The target is a cytidine deaminase from Odoribacteraceae, or possibly one domain of it. Enzymes of this family convert cytidine to uridine.

Target sequence: MFYIGGKITKKNRMEKVELKIDYTIYRESYPEEYEDLCRAALNVIKKAYCVYSGFAVGAAVLMNNGEVVCGTNQENVAYPSGLCAERTALFYACSTYPETGIKAIAIAARDHGMEVEDHVTPCGACRQVMAEIVQRYKADFDVIMLGRKRTIMIKASQLLPFSFVMS

Starting design, a 72-residue minibinder: MSEKERLLAELDRKYREAERLARELEPVRRRMREKGGPEELKELHRLGMQDYRVSQEIYEIEDQIEEVEANE

The site consists mostly of two stretches of the target: a loop from A48 to G54, and a segment from R110 to M114 that runs out of a strand into another loop. The target's K46 and V77 also take part. The binder meets this surface with two helices, and each candidate adds substitutions to the working design, the best one found up to that point. All structures and binding outcomes here are computed, and none has been measured.

## Candidate 1: positions 55 and 59

Q: How should S55->D with Y59->W rank against the starting design?

A: Below it in predicted binding. On the binder's second helix, S55 hydrogen-bonds to the backbone of target G113, while Y59 rests against target K46 and R110. The candidate cannot be placed reliably, so its new contacts are unknown. A charge beside the backbone or a bulkier ring could each be awkward. The starting design stays.

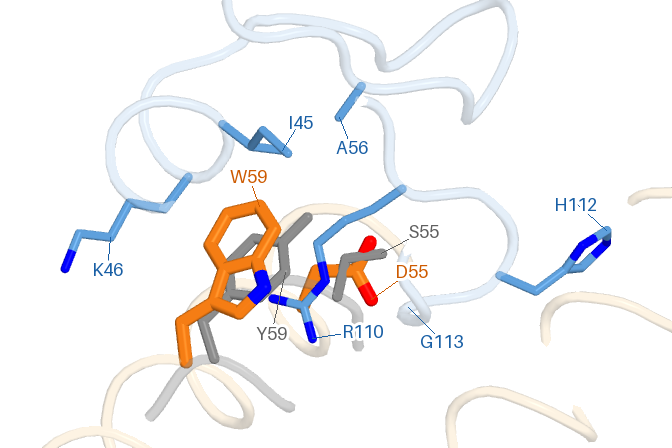
Binder S55->D and Y59->W near target K46, R110 and G113, with old side chains gray, new ones orange and target residues blue. These views use one predicted model apiece and draw its polar contacts as dashes; some don't hold up in repeat predictions, and the text doesn't count them.

## Candidate 2: positions 15 and 22

Q: Do Y15->F and A22->K leave affinity intact?

A: Predicted affinity actually increases. Both sit on the first helix. F15 touches target M114 as the tyrosine did. K22 keeps alanine's contact with target H112 and adds a salt bridge to target D111. That charge pair is a plausible source of the gain, though the substitutions are not tested separately. Both enter the working design.

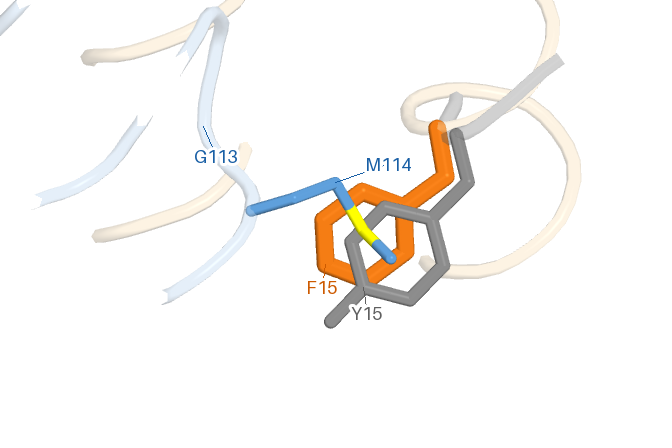
Binder Y15->F beside target G113 and M114.

## Candidate 3: positions 51 and 62

Q: Do D51->V and E62->M impair binding?

A: Yes, predicted binding is much weaker. Binder V51 still meets target H112, but M62 merely leans on target R110, where glutamate formed a salt bridge. Binder Y52 also loses its hydrogen bond to the backbone of target A48. The missing polar links may explain the drop, and the pair is discarded.

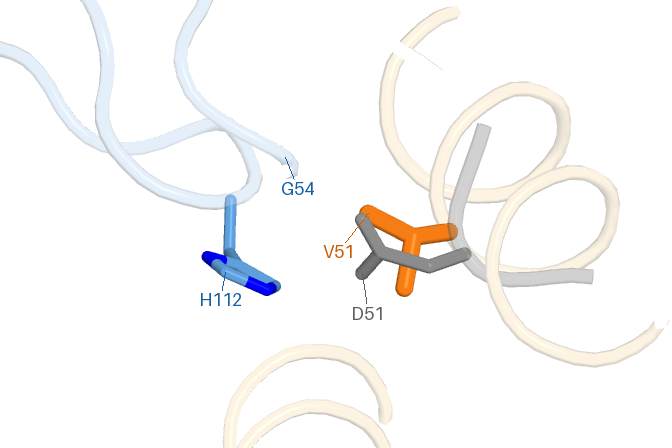
Binder D51->V beside target G54 and H112.

## Candidate 4: positions 15 and 59

Q: Where does F15->H with Y59->R rank against the working design?

A: Far below it in predicted binding. The replaced rings lay against target M114 (F15) and target K46 and R110 (Y59). No trustworthy arrangement emerges for the candidate. An arginine between two positive side chains might be repelled, but histidine could contribute too. Neither is kept.

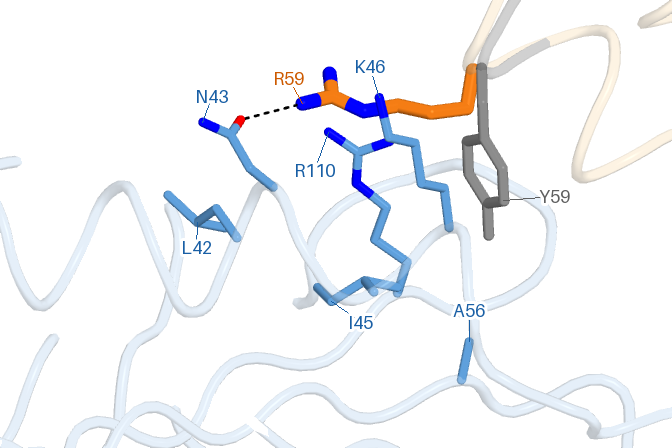
Binder Y59->R near target I45, K46 and R110.

## Candidate 5: positions 15 and 58

Q: Is affinity preserved with F15->W and I58->L?

A: No, predicted affinity drops. W15 still contacts target M114. Binder I58 only grazed target R110 and G113, whereas L58 settles against G113, as binder Y59 now does too. These added contacts do not explain the loss, and the working design is unchanged.

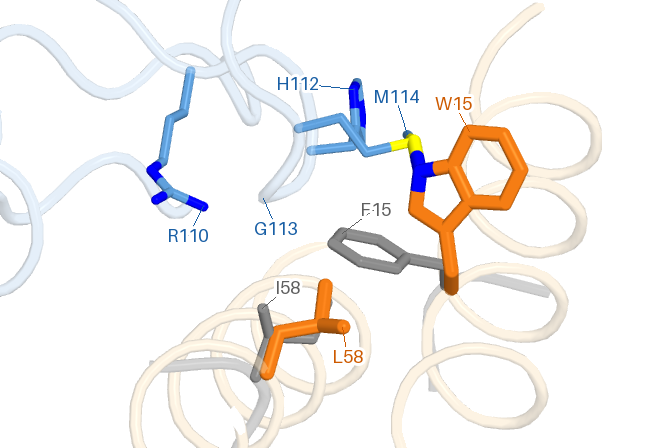
Binder F15->W and I58->L near target R110, G113 and M114.

## Candidate 6: positions 44 and 55

Q: Is binding impaired by L44->S and S55->Y?

A: Yes, severely, according to the prediction. Binder L44 lies against target Y52, and in the working design S55 just brushes target H112 and G113. The candidate's placement is too uncertain to read contacts from. Serine plausibly gives up hydrophobic cover, while tyrosine may be too large beside the loop. Both are dropped.

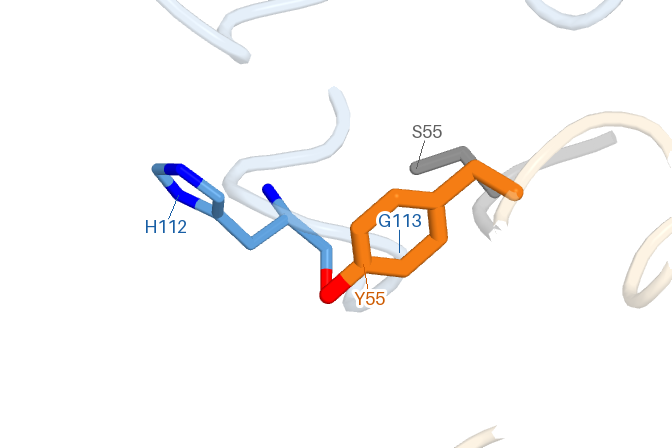
Binder S55->Y beside target H112 and G113.

## Candidate 7: positions 51 and 63

Q: How should D51->Q with D63->E rank against the working design?

A: About level in predicted binding. Binder Q51 keeps the contact with target H112, and E63 keeps the salt bridge to target K46. This suggests that position 51 can do without a negative charge and that either acid can reach the lysine. With no clear gain, neither is adopted.

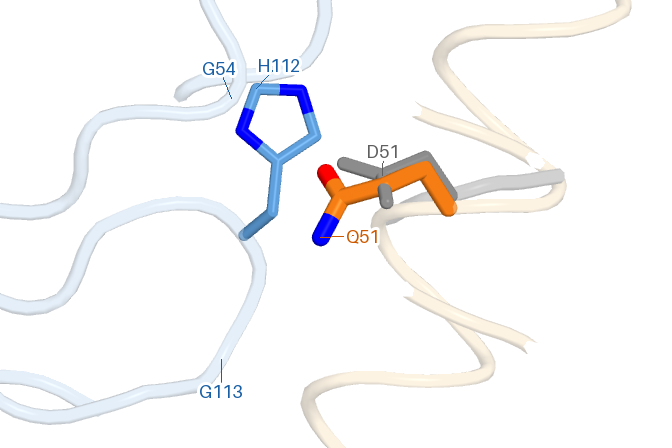
Binder D51->Q near target G54, H112 and G113.

## Candidate 8: positions 45 and 51

Q: Does affinity hold up with H45->Y and D51->S?

A: It does, and is predicted to rise. Binder H45 touched target Y52, and the larger tyrosine covers target V51 as well. Binder S51, meanwhile, retains only a faint contact with target H112. Broader coverage of the hydrophobic loop residues may help, as might removing the aspartate. Both substitutions join the working design.

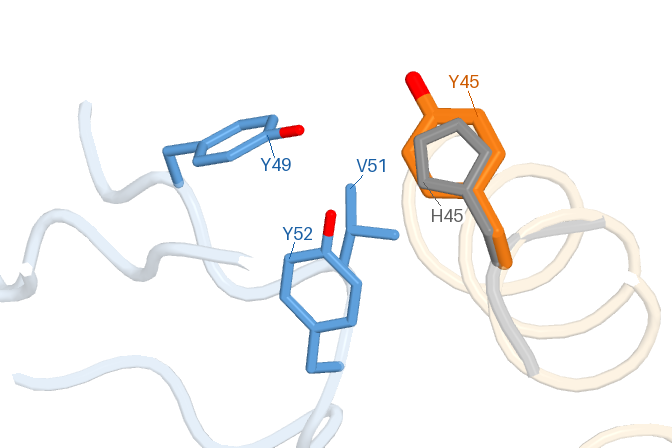
Binder H45->Y near target Y49, V51 and Y52.

## Candidate 9: positions 44 and 45

Q: Do L44->P and Y45->F weaken binding?

A: Yes, the predicted loss is large. Binder F45 preserves the contacts with target V51 and Y52, but P44 loses leucine's hold on target Y52 and finds no lasting replacement. Proline also tends to disrupt helices, making it the likelier culprit. The pair is set aside.

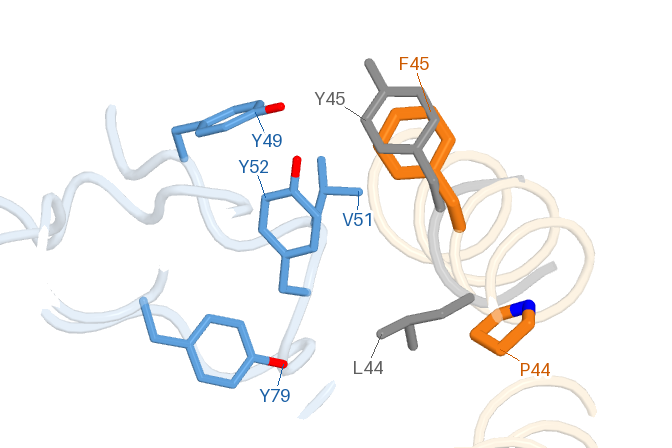
Binder L44->P and Y45->F near target V51, Y52 and Y79.

## Candidate 10: positions 15 and 22

Q: How does F15->L with K22->T compare with the working design?

A: It ranks lower in predicted binding. Binder L15 still touches target M114, and T22 still touches target H112, but the salt bridge to target D111 disappears. This fits a useful role for the lysine, although the smaller side chain at 15 may share the blame. F15 and K22 stay.

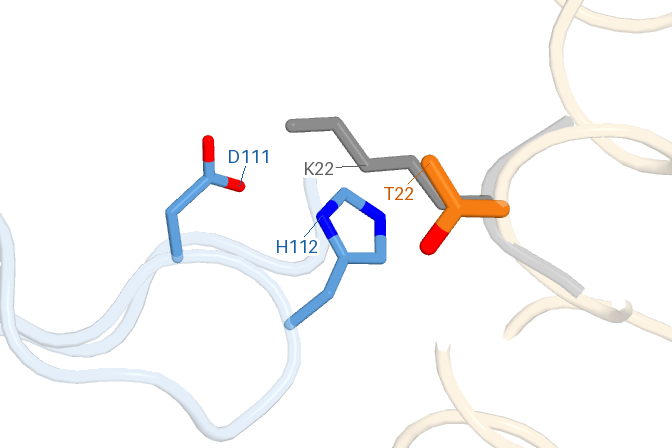
Binder K22->T beside target D111 and H112.

## Candidate 11: positions 29 and 51

Q: Do R29->F and S51->T leave affinity intact?

A: No, predicted affinity falls sharply. From the first helix, R29 hydrogen-bonds to the backbone of target Y52 and S53 and also to target H112, linking both stretches of the site. Binder S51 hardly reaches H112. The candidate has no dependable modelled position, but phenylalanine's side chain cannot supply those bonds. Neither change is retained.

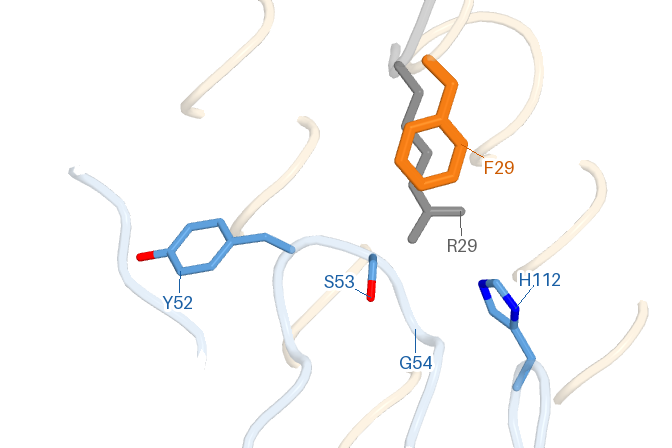
Binder R29->F near target Y52, S53 and H112.

## Candidate 12: positions 29 and 45

Q: Does combining R29->L with Y45->K impair binding?

A: Yes, predicted binding suffers greatly. L29 loses the arginine's hydrogen bonds, K45 loses the tyrosine's broad contact, and each only skims target Y52. Binder M49 also parts from target V51, and binder Y52 from target Y49. The hold on this whole loop appears to loosen, and the working design stands.

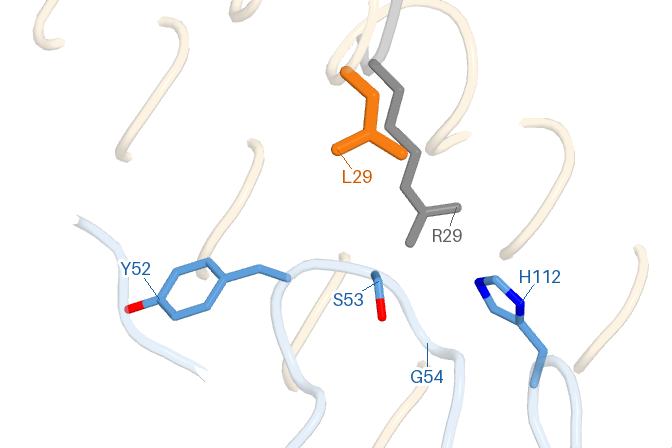
Binder R29->L near target Y52, S53 and H112.

## Candidate 13: positions 59 and 62

Q: Where should Y59->F with E62->K rank against the working design?

A: Far below it in predicted binding. Binder Y59 lay against target K46 and R110, and E62 paired with R110. How the candidate would sit is unresolved. Putting a positive charge opposite the arginine seems more disruptive than removing a hydroxyl, but the effects cannot be separated. Both are rejected.

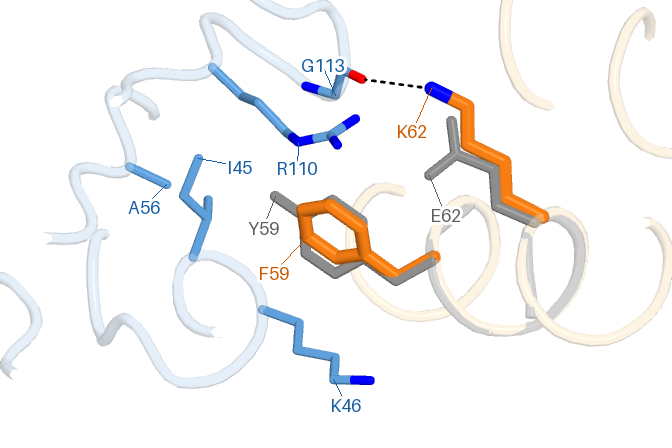
Binder Y59->F and E62->K near target K46 and R110.

## Candidate 14: positions 15 and 62

Q: Is affinity maintained with F15->N and E62->L?

A: No, computed affinity declines. Binder N15 remains against target M114, though it is smaller and more polar than phenylalanine. L62 gives up the salt bridge and scarcely meets target R110. Binder Y59 gains a contact with target G113, apparently too little to compensate. The working design carries on unchanged.

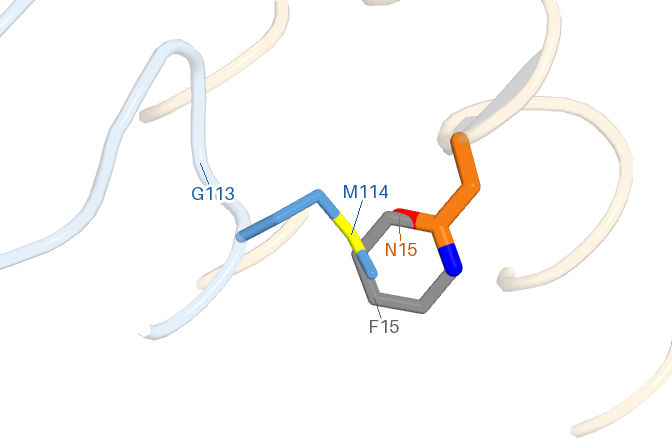
Binder F15->N beside target G113 and M114.

## Candidate 15: positions 45 and 52

Q: Do the binder substitutions Y45->R and Y52->M impair binding?

A: No, predicted binding is about the same. R45 trades the ring's contacts with target V51 and Y52 for a hydrogen bond to that tyrosine. M52 loses the bond to the backbone of target A48 but still nestles against target Y49, C50 and V51, and binder Y59 picks up target G113. Gains and losses may balance. Both tyrosines stay.

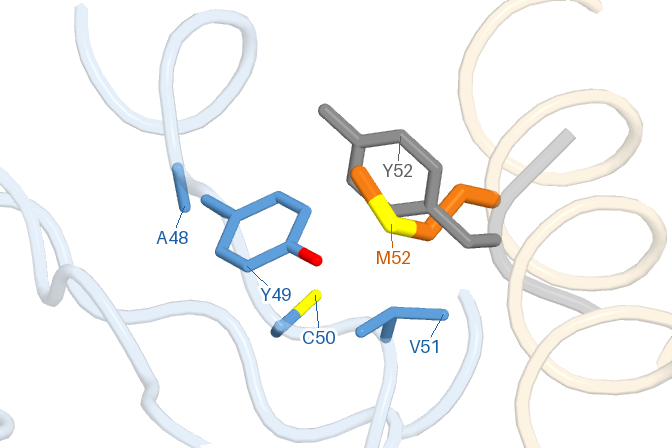
Binder Y52->M near target A48, Y49, C50 and V51.

## Candidate 16: positions 18 and 19

Q: How should A18->N with E19->A rank against the working design?

A: Above it in predicted binding. On the first helix, A18 only just reached target H112. Asparagine rests against that residue and hydrogen-bonds to its backbone. Position 19 has no consistent target contact before or after, so N18 offers the more direct explanation, though an indirect effect of A19 remains possible. Both are carried forward.

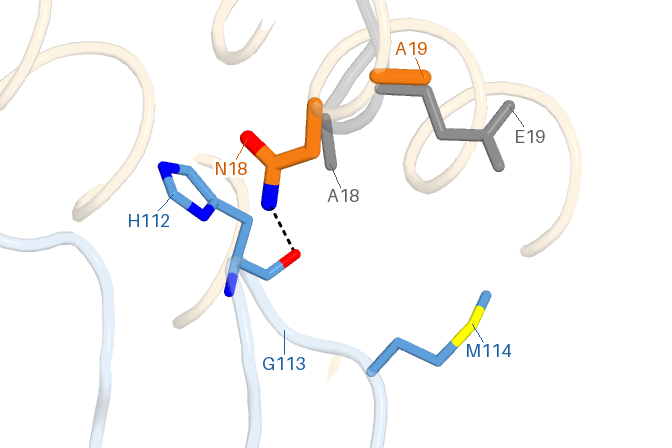
Binder A18->N and E19->A near target H112, G113 and M114.

## Candidate 17: positions 29 and 59

Q: Does affinity stay intact with R29->Q and Y59->L?

A: No, predicted affinity drops steeply. Binder Q29 keeps a hydrogen bond to the backbone of target Y52 but loses the links to target S53 and H112. L59 still touches target K46 and R110, yet binder D63 loses its salt bridge to K46. Glutamine seems only a partial substitute for arginine, and leucine may add to the loss. Neither is kept.

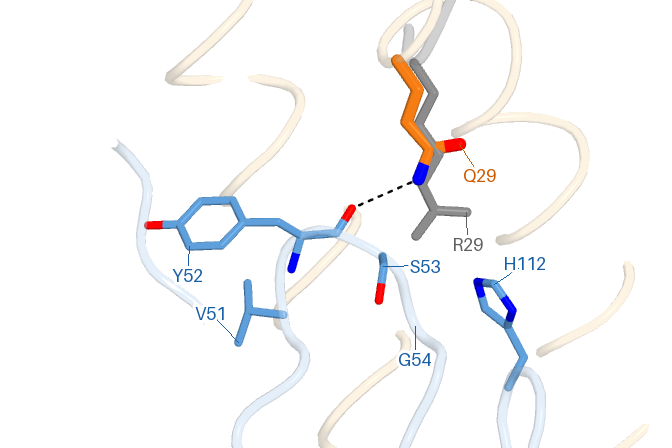
Binder R29->Q near target Y52, S53 and H112.

## Candidate 18: positions 44 and 62

Q: Is binding weakened by L44->V and E62->P?

A: Yes, and by a wide predicted margin. Binder V44 still contacts target Y52, now joined by binder L41. P62 no longer engages the target, forfeiting the salt bridge to target R110, and binder D63 loses its own to target K46. Proline may distort this end of the second helix. The pair is discarded.

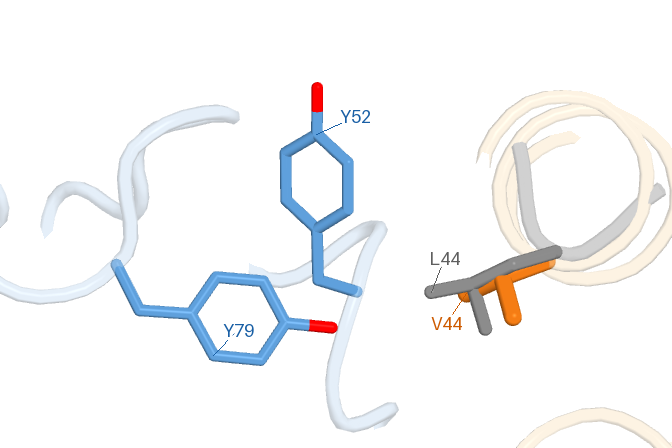
Binder L44->V near target Y52 and Y79.

## The resulting design

The best design overall is candidate 16, which carries Y15->F, A18->N, E19->A, A22->K, H45->Y and D51->S. Its predicted binding is far better than that of the starting design, and its interface is modelled with confidence.

Final sequence: MSEKERLLAELDRKFRENARLKRELEPVRRRMREKGGPEELKELYRLGMQSYRVSQEIYEIEDQIEEVEANE

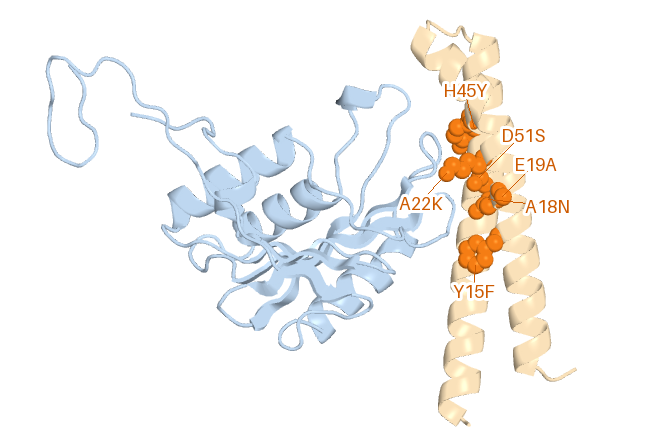
The whole final complex, with the target pale blue, the binder pale orange and side chains that differ from the start as orange spheres.

## What this target wants

Because substitutions come in pairs, each preference is an inference. On the binder's first helix, the predictions favor arginine at 29, bonding to the target's Y52 and S53 backbone and to H112. They also favor asparagine at 18 for the target's H112 backbone, lysine at 22 for target D111, and phenylalanine at 15 against target M114.

On the second helix, they favor hydrophobic cover for the target's Y49 to Y52 stretch, supplied by binder L44, Y45, M49 and Y52, with binder L41 against target V77. Arginine at 45 together with methionine at 52 is tolerated. Farther along, the favored arrangement has small serines at 51 and 55, Q56 bonding to the target's K46 backbone, and Y59 against target K46 and R110. Acids complement those positive charges: glutamate at 62 for R110, and aspartate or glutamate at 63 for K46.

The predictions argue against proline in the contact helix, positive charges facing target K46 or R110, and aspartate or a bulky ring at binder position 55. They also discourage replacing binder R29, L44, Y59 or E62, since every candidate that does so is predicted to bind less well.